Substitutions in a minibinder against dihydrofolate reductase

A loop tryptophan, set between a proline and a histidine, marks the site addressed here on dihydrofolate reductase from Pseudomonadota. The starting design is a 79-residue minibinder with three helices. All structures and binding outcomes below are predictions, and none has been measured.

Target: MTPDRPATPELVLVAAVADNDVIGRDNALPWHLPADLAHFKALTLDRPIVMGRRTWESLPGLLPRRRHLVLTHDRHYRAEGAEVVHSLDAAIAAAGVVEQLMIVGGARVYAEALARAGRIQLTRVHAEVAGDARFPALDPAQWREVTRHERPADARNRHAMSFVELERVAD

Starting design: MEEEIDERVEKKRPEIDSKREKFEKYYPKISFDDFIKTQVKRLKRQAKRLSKIKDPEERKEAIDILFNNAMGFLLEHFE

The two are predicted to dock like this:
Amino acid sequence: MTPDRPATPELVLVAAVADNDVIGRDNALPWHLPADLAHFKALTLDRPIVMGRRTWESLPGLLPRRRHLVLTHDRHYRAEGAEVVHSLDAAIAAAGVVEQLMIVGGARVYAEALARAGRIQLTRVHAEVAGDARFPALDPAQWREVTRHERPADARNRHAMSFVELERVAD
Amino acid sequence: MEEEIDERVEKKRPEIDSKREKFEKYYPKISFDDFIKTQVKRLKRQAKRLSKIKDPEERKEAIDILFNNAMGFLLEHFE
Repeated sequence: MTPDRPATPELVLVAAVADNDVIGRDNALPWHLPADLAHFKALTLDRPIVMGRRTWESLPGLLPRRRHLVLTHDRHYRAEGAEVVHSLDAAIAAAGVVEQLMIVGGARVYAEALARAGRIQLTRVHAEVAGDARFPALDPAQWREVTRHERPADARNRHAMSFVELERVAD
Repeated sequence: MEEEIDERVEKKRPEIDSKREKFEKYYPKISFDDFIKTQVKRLKRQAKRLSKIKDPEERKEAIDILFNNAMGFLLEHFE
């Protein structure tokens, strides 16, 4: 291929994070929140998603209308239905010409991608929960809240949530 | 625990099976039956880790959360 791609995709972190920064427990979500599940679908549909091996091995592996890129250092790892890549640069290259590349976890992948991400779609789950995986610390000088939508708890969603969009501060 | 997961999955089997056509449209080279078997195997492995929670009420809640999330992804995202 002679011409280079005209631009690299914007890297967007998509995460649901408790008040104590927990994102998971024992390779599983520590909550069941259908409203956040629907929000995740809306954010990621028709966009490539990048995840670590542990996230891939949990439900929900193969989701309709999303290319799955599994980021792992295990060069022998195989993931039927997904593309296995061994670096963030390889994930970006494999995504091709797309506007956004969605980073969907886990903790190690979030931490690796954070330095290069321009946007975070953050669900604040308004609870403190027990867990063993945490979202990386955000430098408040580097991230500006651009939108926020509050979503109260209800019969199907035990915790209230805030759907927050953060944008990396230029300069 | 594995038996409980199997019973809960079987109660949802008609809903799960209703997603076959959409799955096969997007992933025609992957057997839907093999995919579901893999997801159930992963679910059982996750449930086994949670079975180590000592408090029975906490353990039951964690298993319920795990199962409900798995079904939510399978049923909601394949619409």

Each variant is made from the running best and compared with it. Substituted residues always belong to the binder, and the residues they contact belong to the target.

The first variant combines Y27F, N68D and A70M. Loop residue Y27 rests on L62 and hydrogen-bonds to the L63 backbone, while in helix 3 N68 touches H32 and A70 grazes L59. The set is predicted to strengthen binding and becomes the running best. F27 gives up the hydrogen bond but lies against L62, L63 and P64, a nonpolar patch that plausibly suits a plain aromatic ring. D68 stays on H32, and M70 finds no steady partner.

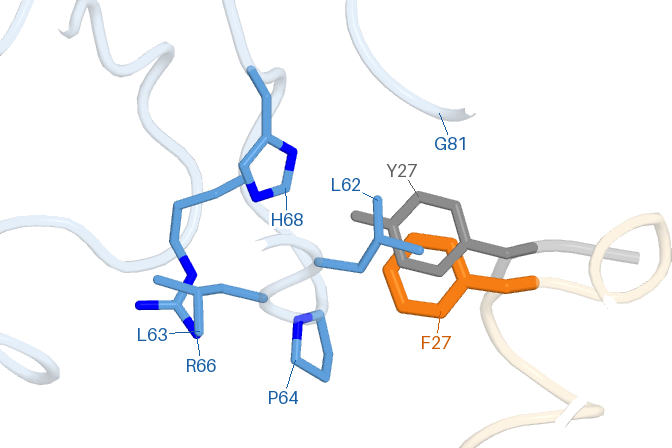
Y27F near target L62, L63 and P64, with the old side chain gray, the new one orange and target residues blue. Throughout, dashed lines are the polar contacts of just the one model drawn; the discussion ignores those that don't recur across predictions.

D68T and F73H alter helix 3, where D68 meets H32 and F73 covers L37, F40 and P60. Predicted binding is essentially unchanged, and the running best stands. T68 keeps H32, and H73 holds L37 and P60 without F40, suggesting that a smaller, more polar ring is tolerated.

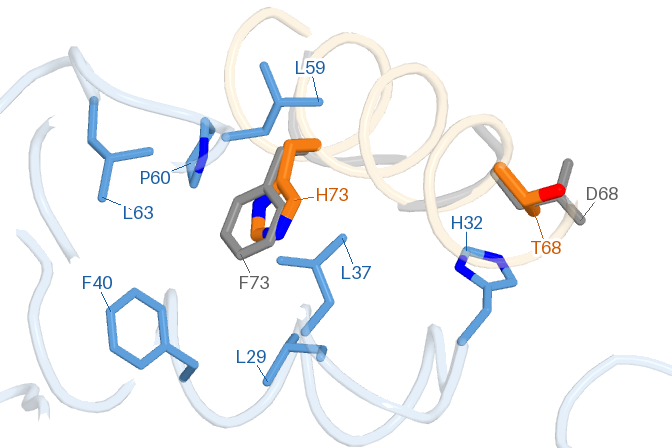
F73H and D68T with target H32, L37, F40 and P60.

R42M and E79Y replace a helix 2 arginine that touches E57 and hydrogen-bonds to the L59 backbone, and a terminal glutamate paired with K41. The result is a large predicted loss. M42 lies along E57 and S58 without the hydrogen bond, and Y79 only brushes K41. Either missing polar interaction could be responsible.

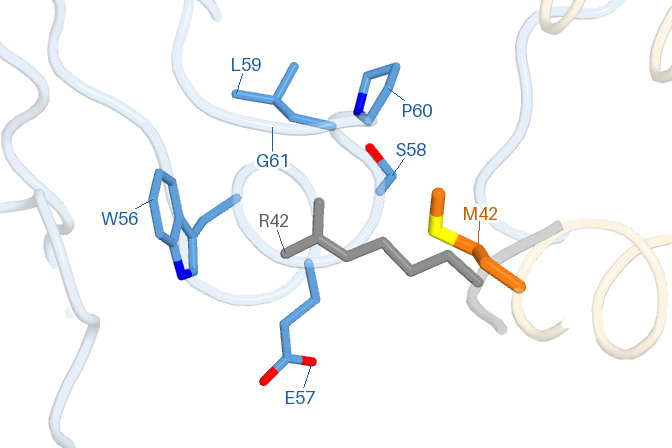
R42M beside target E57, S58 and L59.

F23D, E76K and H77F come next. F23 in helix 1 touches L62; in helix 3, E76 meets A38 and K41, and H77 contacts F40, K41 and L63 and hydrogen-bonds to R66. This variant is expected to be a far weaker binder. It has no reliable modelled placement, so explanations are tentative: aspartate suits a leucine neighbor poorly, and K76 may repel target K41.

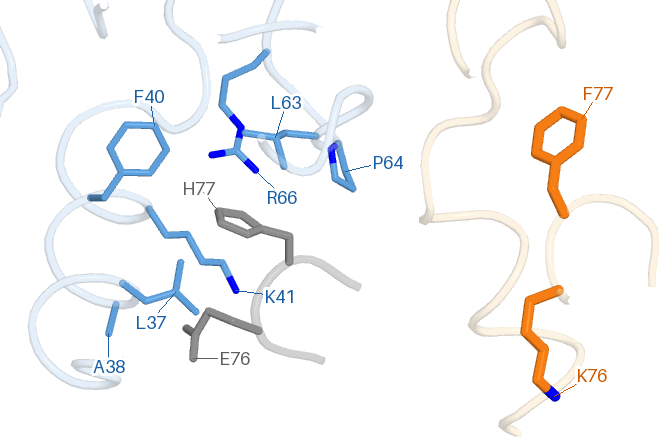
H77F and E76K near target A38, K41 and R66, with the variant laid onto the earlier design's pose.

Y26W, R42P and F73M change the helix 1 tyrosine lying on P64 and R65, the arginine bonded to the L59 backbone, and the ring over L37, F40 and P60. Binding is predicted to weaken sharply. W26 retains only R65, M73 only P60, and P42 hardly reaches E57. Proline both removes the hydrogen bond and probably distorts helix 2, though its effect is not isolated.

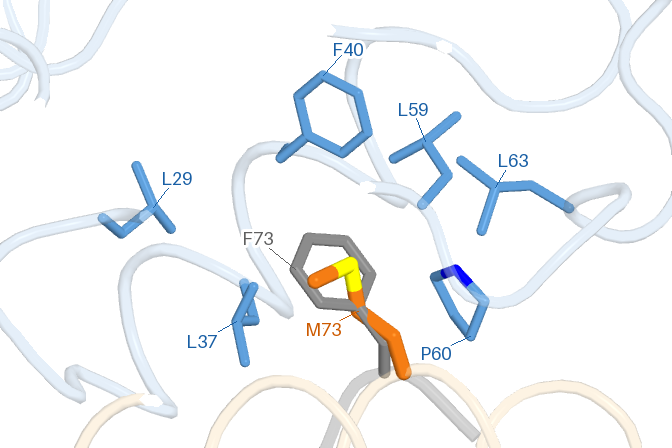
F73M among target L37, F40 and P60.

F27N and G72D exchange the ring on L62, L63 and P64 and a helix 3 glycine just within reach of L37. The pair is predicted to bind worse. D72 touches L37 and hydrogen-bonds to H32, but N27 has no lasting contact, and binder Y26 leaves P64 and R65. Lost cover of the nonpolar patch likely outweighs the added bond.

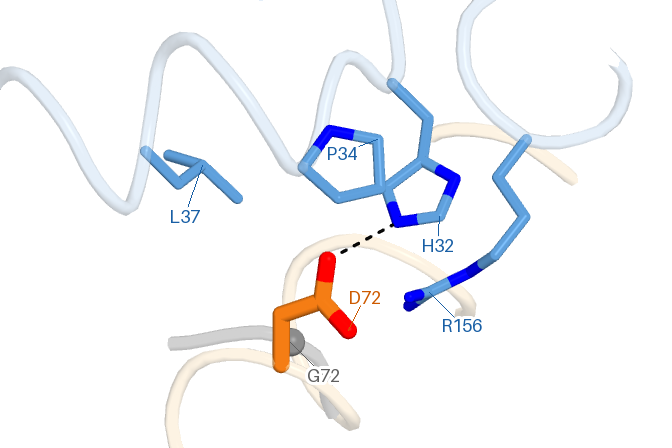
G72D beside target H32 and L37.

Y26D and F27D replace both aromatic residues facing the target's L62 to R65 stretch. A predicted loss follows. Neither aspartate engages the target steadily, and binder I30 and F35 lose L62. Short, charged side chains seem unable to stand in for rings here, even with target R65 in the same loop.

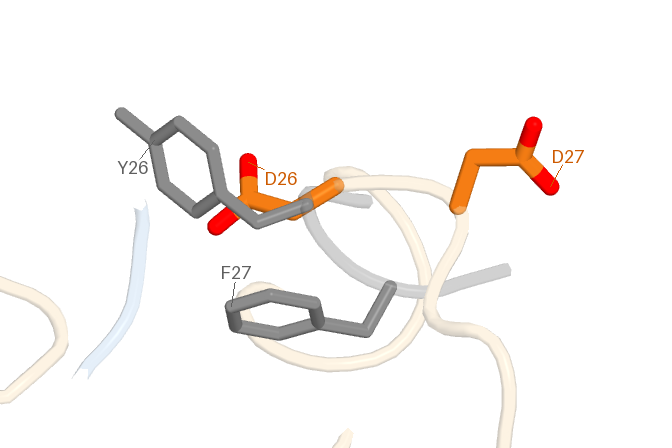
F27D and Y26D, with the old binder laid onto the new pose and no target residue close enough to draw.

F35Y and H77E act on a helix 2 ring touching L62 and on the histidine that meets F40, K41, L63 and R66. They bring a predicted gain, and both are carried forward. Y35 contacts G61 and L62 and hydrogen-bonds to the L62 backbone, while E77 touches K41, L63 and P64 and forms a salt bridge with R66. Both may help, the hydroxyl by satisfying loop backbone and the carboxylate by matching a basic neighborhood.

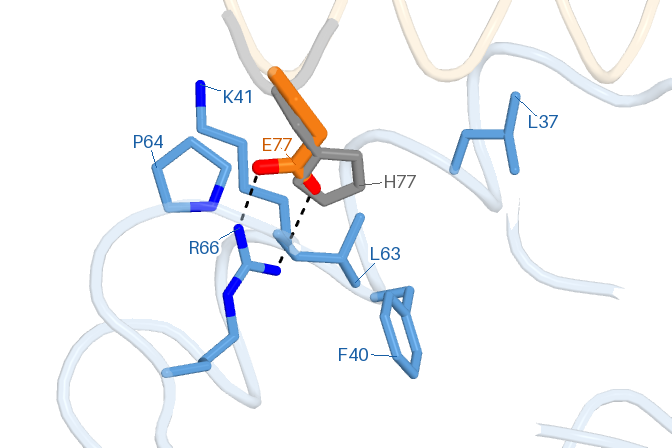
H77E among target K41, L63, P64 and R66.

Q39M and L74F involve a helix 2 glutamine on P60 and a helix 3 leucine without a regular target partner. This variant is expected to be a stronger binder and becomes the running best. M39 and F74 both lie against P60, as does binder Y35, which adds a hydrogen bond to the G61 backbone. A fuller nonpolar enclosure of the proline is the likely reason.

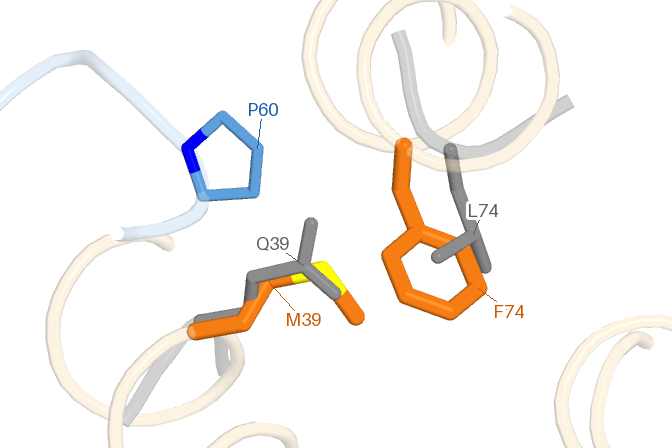
Q39M and L74F around target P60.

F27Y, M39K and I65T alter the ring on L62 to P64, the methionine on P60, and a helix 3 isoleucine on P30 and W31. The predicted loss is large. Y27 keeps only P64, K39 remains on P60, T65 shifts to W31 and H32, and binder Y35 loses P60 and its G61 bond. Each substitution adds polarity against a nonpolar surface, which may explain the result.

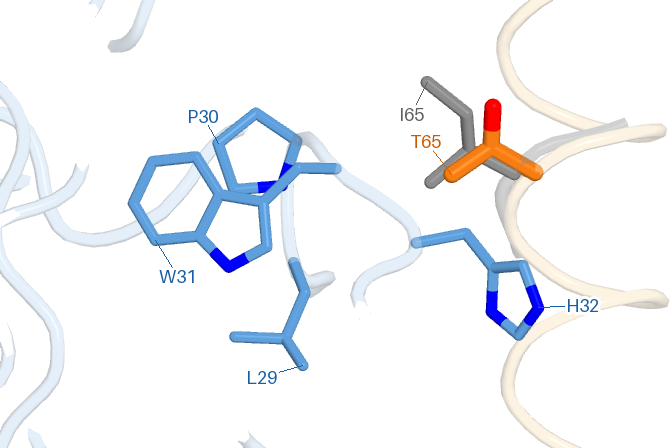
I65T near target P30, W31 and H32.

R45H, Q46L and E76Y remove an arginine skimming E57, a glutamine that touches S58 and bonds to the E57 backbone, and a glutamate that meets A38 and pairs with K41. The prediction hardly moves, so none is kept. H45 has no steady contact, L46 touches N27 and S58, and Y76 lies on A38 and K41. The lost polar interactions appear dispensable, or are offset by packing.

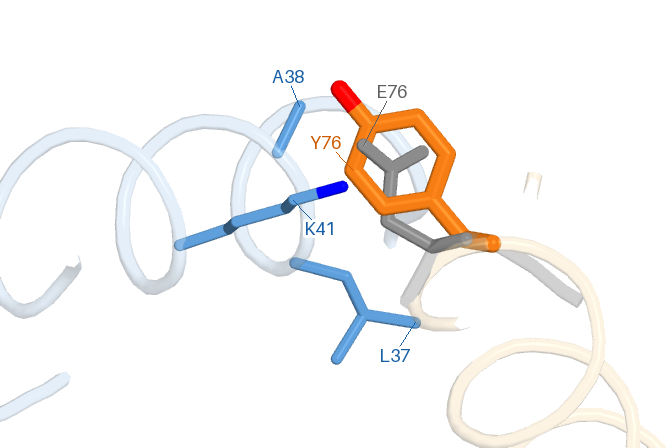
E76Y beside target A38 and K41.

F73M and F74M replace the ring now spanning L37, F40, L59, P60 and L63, and its neighbor on P60. Binding is predicted to stay about level, and the running best is retained. M73 covers L59, P60 and L63, and M74 keeps P60, so flexible nonpolar chains apparently suffice.

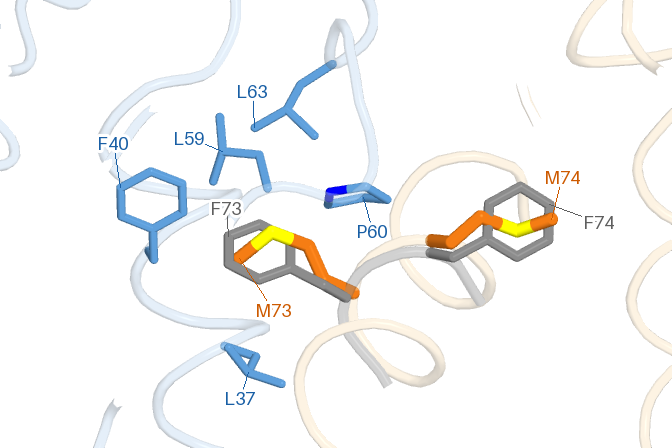
F73M and F74M with target L59, P60 and L63.

N69L, E76S and E77N change a helix 3 asparagine hydrogen-bonded to H32 and the W31 backbone, and the glutamates paired with K41 and R66. There is no clear predicted change, and the set is not adopted. L69 nestles against L29, H32 and L37, S76 keeps a backbone bond to K41, and N77 hydrogen-bonds to R66. New packing may compensate for the lost polar interactions.

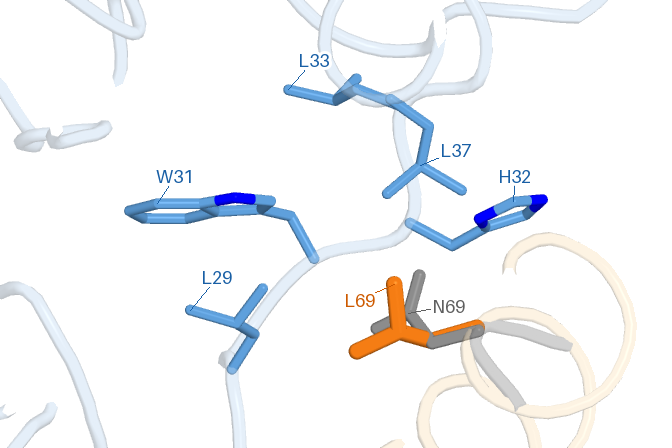
N69L among target L29, W31, H32 and L37.

Q46R and F73V act on the glutamine at E57 and S58 and the ring between L37 and L63. The variant is predicted to bind about as well as the running best, which stays. R46 hydrogen-bonds to the N27 and R54 backbones, while V73 reaches only L37 and P60. Position 73 again looks permissive, although the new bonds could mask a cost.

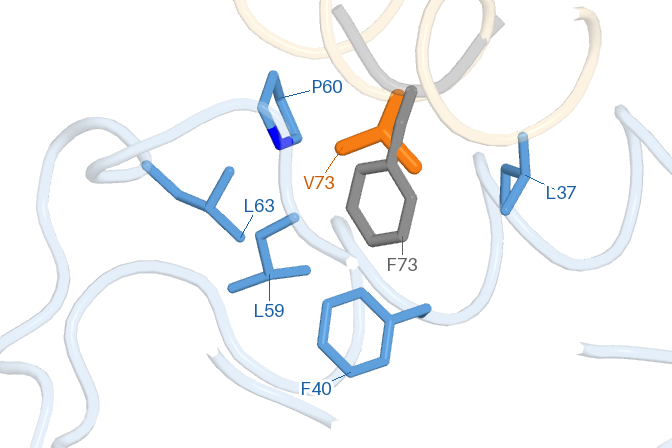
F73V with target L37, F40 and P60.

D68A, N69L and E77D alter the aspartate on H32, the asparagine bonded to W31 and H32, and the glutamate bridging to R66. Together they are predicted to weaken binding. A68 keeps H32, and L69 touches only L29 and L37. D77 retains R66 and P64 but loses K41 and L63, and binder E76 loses its salt bridge. Charge alone at 77 seems insufficient, though the other substitutions may contribute.

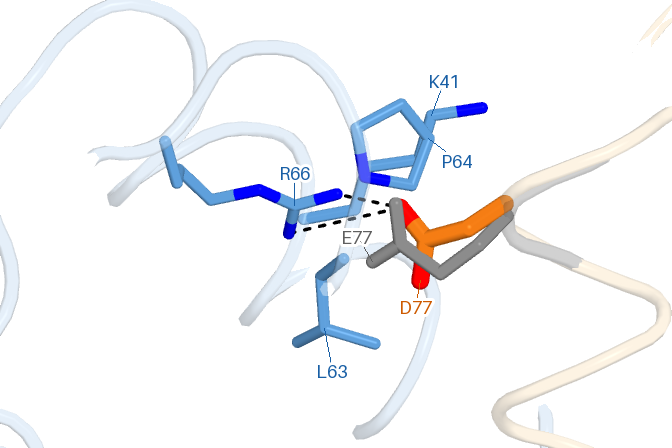
E77D near target K41, L63, P64 and R66.

R42F and E76F replace the arginine, now bonded to the W56 and L59 backbones, and the glutamate paired with K41. This variant is predicted to bind much worse. F42 spreads along E57 to P60 without hydrogen bonds, and F76 stays on A38 and K41. Since an aromatic residue at 76 was tolerated earlier, loss of the arginine is the likelier cause.

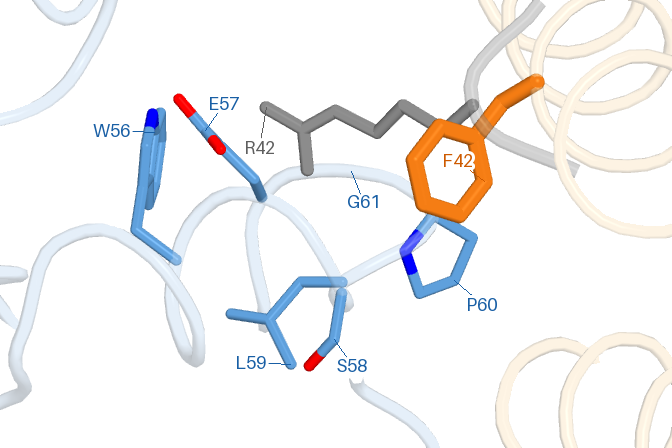
R42F along target W56 to P60.

E61L and F73L remove a helix 3 salt bridge to R158 and the ring spanning L37 to L63. The predicted effect is neutral, and neither is kept. L61 makes no stable contact, and L73 holds P60 and L63, suggesting that neither the bridge nor the full ring is essential.

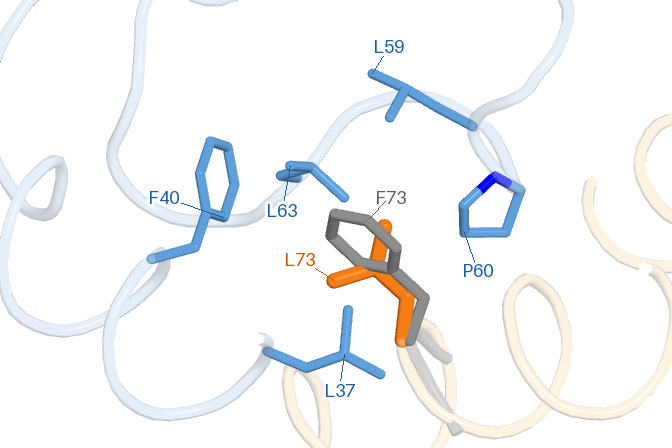
F73L with target L37, P60 and L63.

F27Y and E77L change the ring on L62, L63 and P64 and the glutamate that touches K41 and pairs with R66. The pair is expected to give a weaker binder. Y27 recovers the starting hydrogen bond to the L63 backbone, but L77 touches only L63, and binder E76 loses its K41 salt bridge. Leaving R66 without its partner is a plausible cost, though the tyrosine may share responsibility.

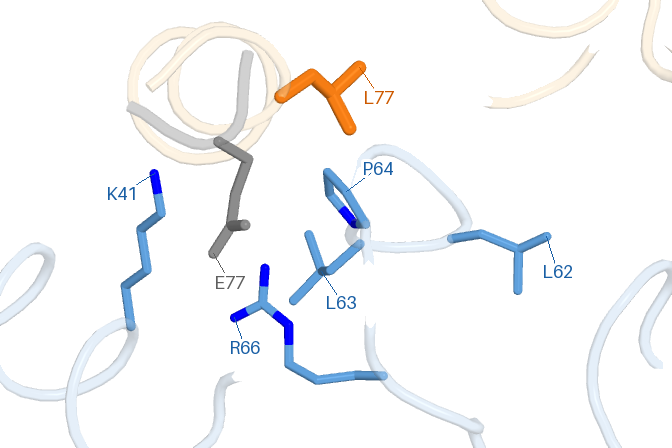
E77L near target K41, L63 and R66.

The best design overall carries Y27F, F35Y, Q39M, N68D, A70M, L74F and H77E. It has a confidently modelled interface and is predicted to bind far better than the start.

Final design: MEEEIDERVEKKRPEIDSKREKFEKYFPKISFDDYIKTMVKRLKRQAKRLSKIKDPEERKEAIDILFDNMMGFFLEEFE

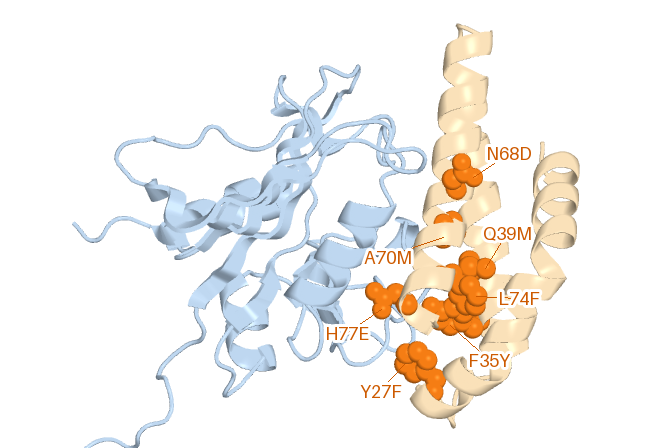
The final complex, with the target pale blue, the binder pale orange and side chains differing from the start shown as orange spheres.

The predictions favor a binder that wraps the target's L59 to P64 loop in nonpolar side chains: aromatic rings at binder positions 26 and 27, preferably phenylalanine at 27, and M39, M70 and F74 around target P60. They also favor well-placed polar groups, namely binder Y35 bonding to the G61 and L62 backbones, R42 to the W56 and L59 backbones, and glutamate at 77 reaching R66, where asparagine is also tolerated. Binder I65 covers target P30 and W31. Binder positions 46, 61 and 73 accept some variety, as does 76.

The predictions disfavor replacing binder R42, placing short polar residues at 26 or 27, adding polarity at 39 and 65, and putting leucine or phenylalanine at 77. Because every variant combines substitutions, these preferences remain inferences about individual positions.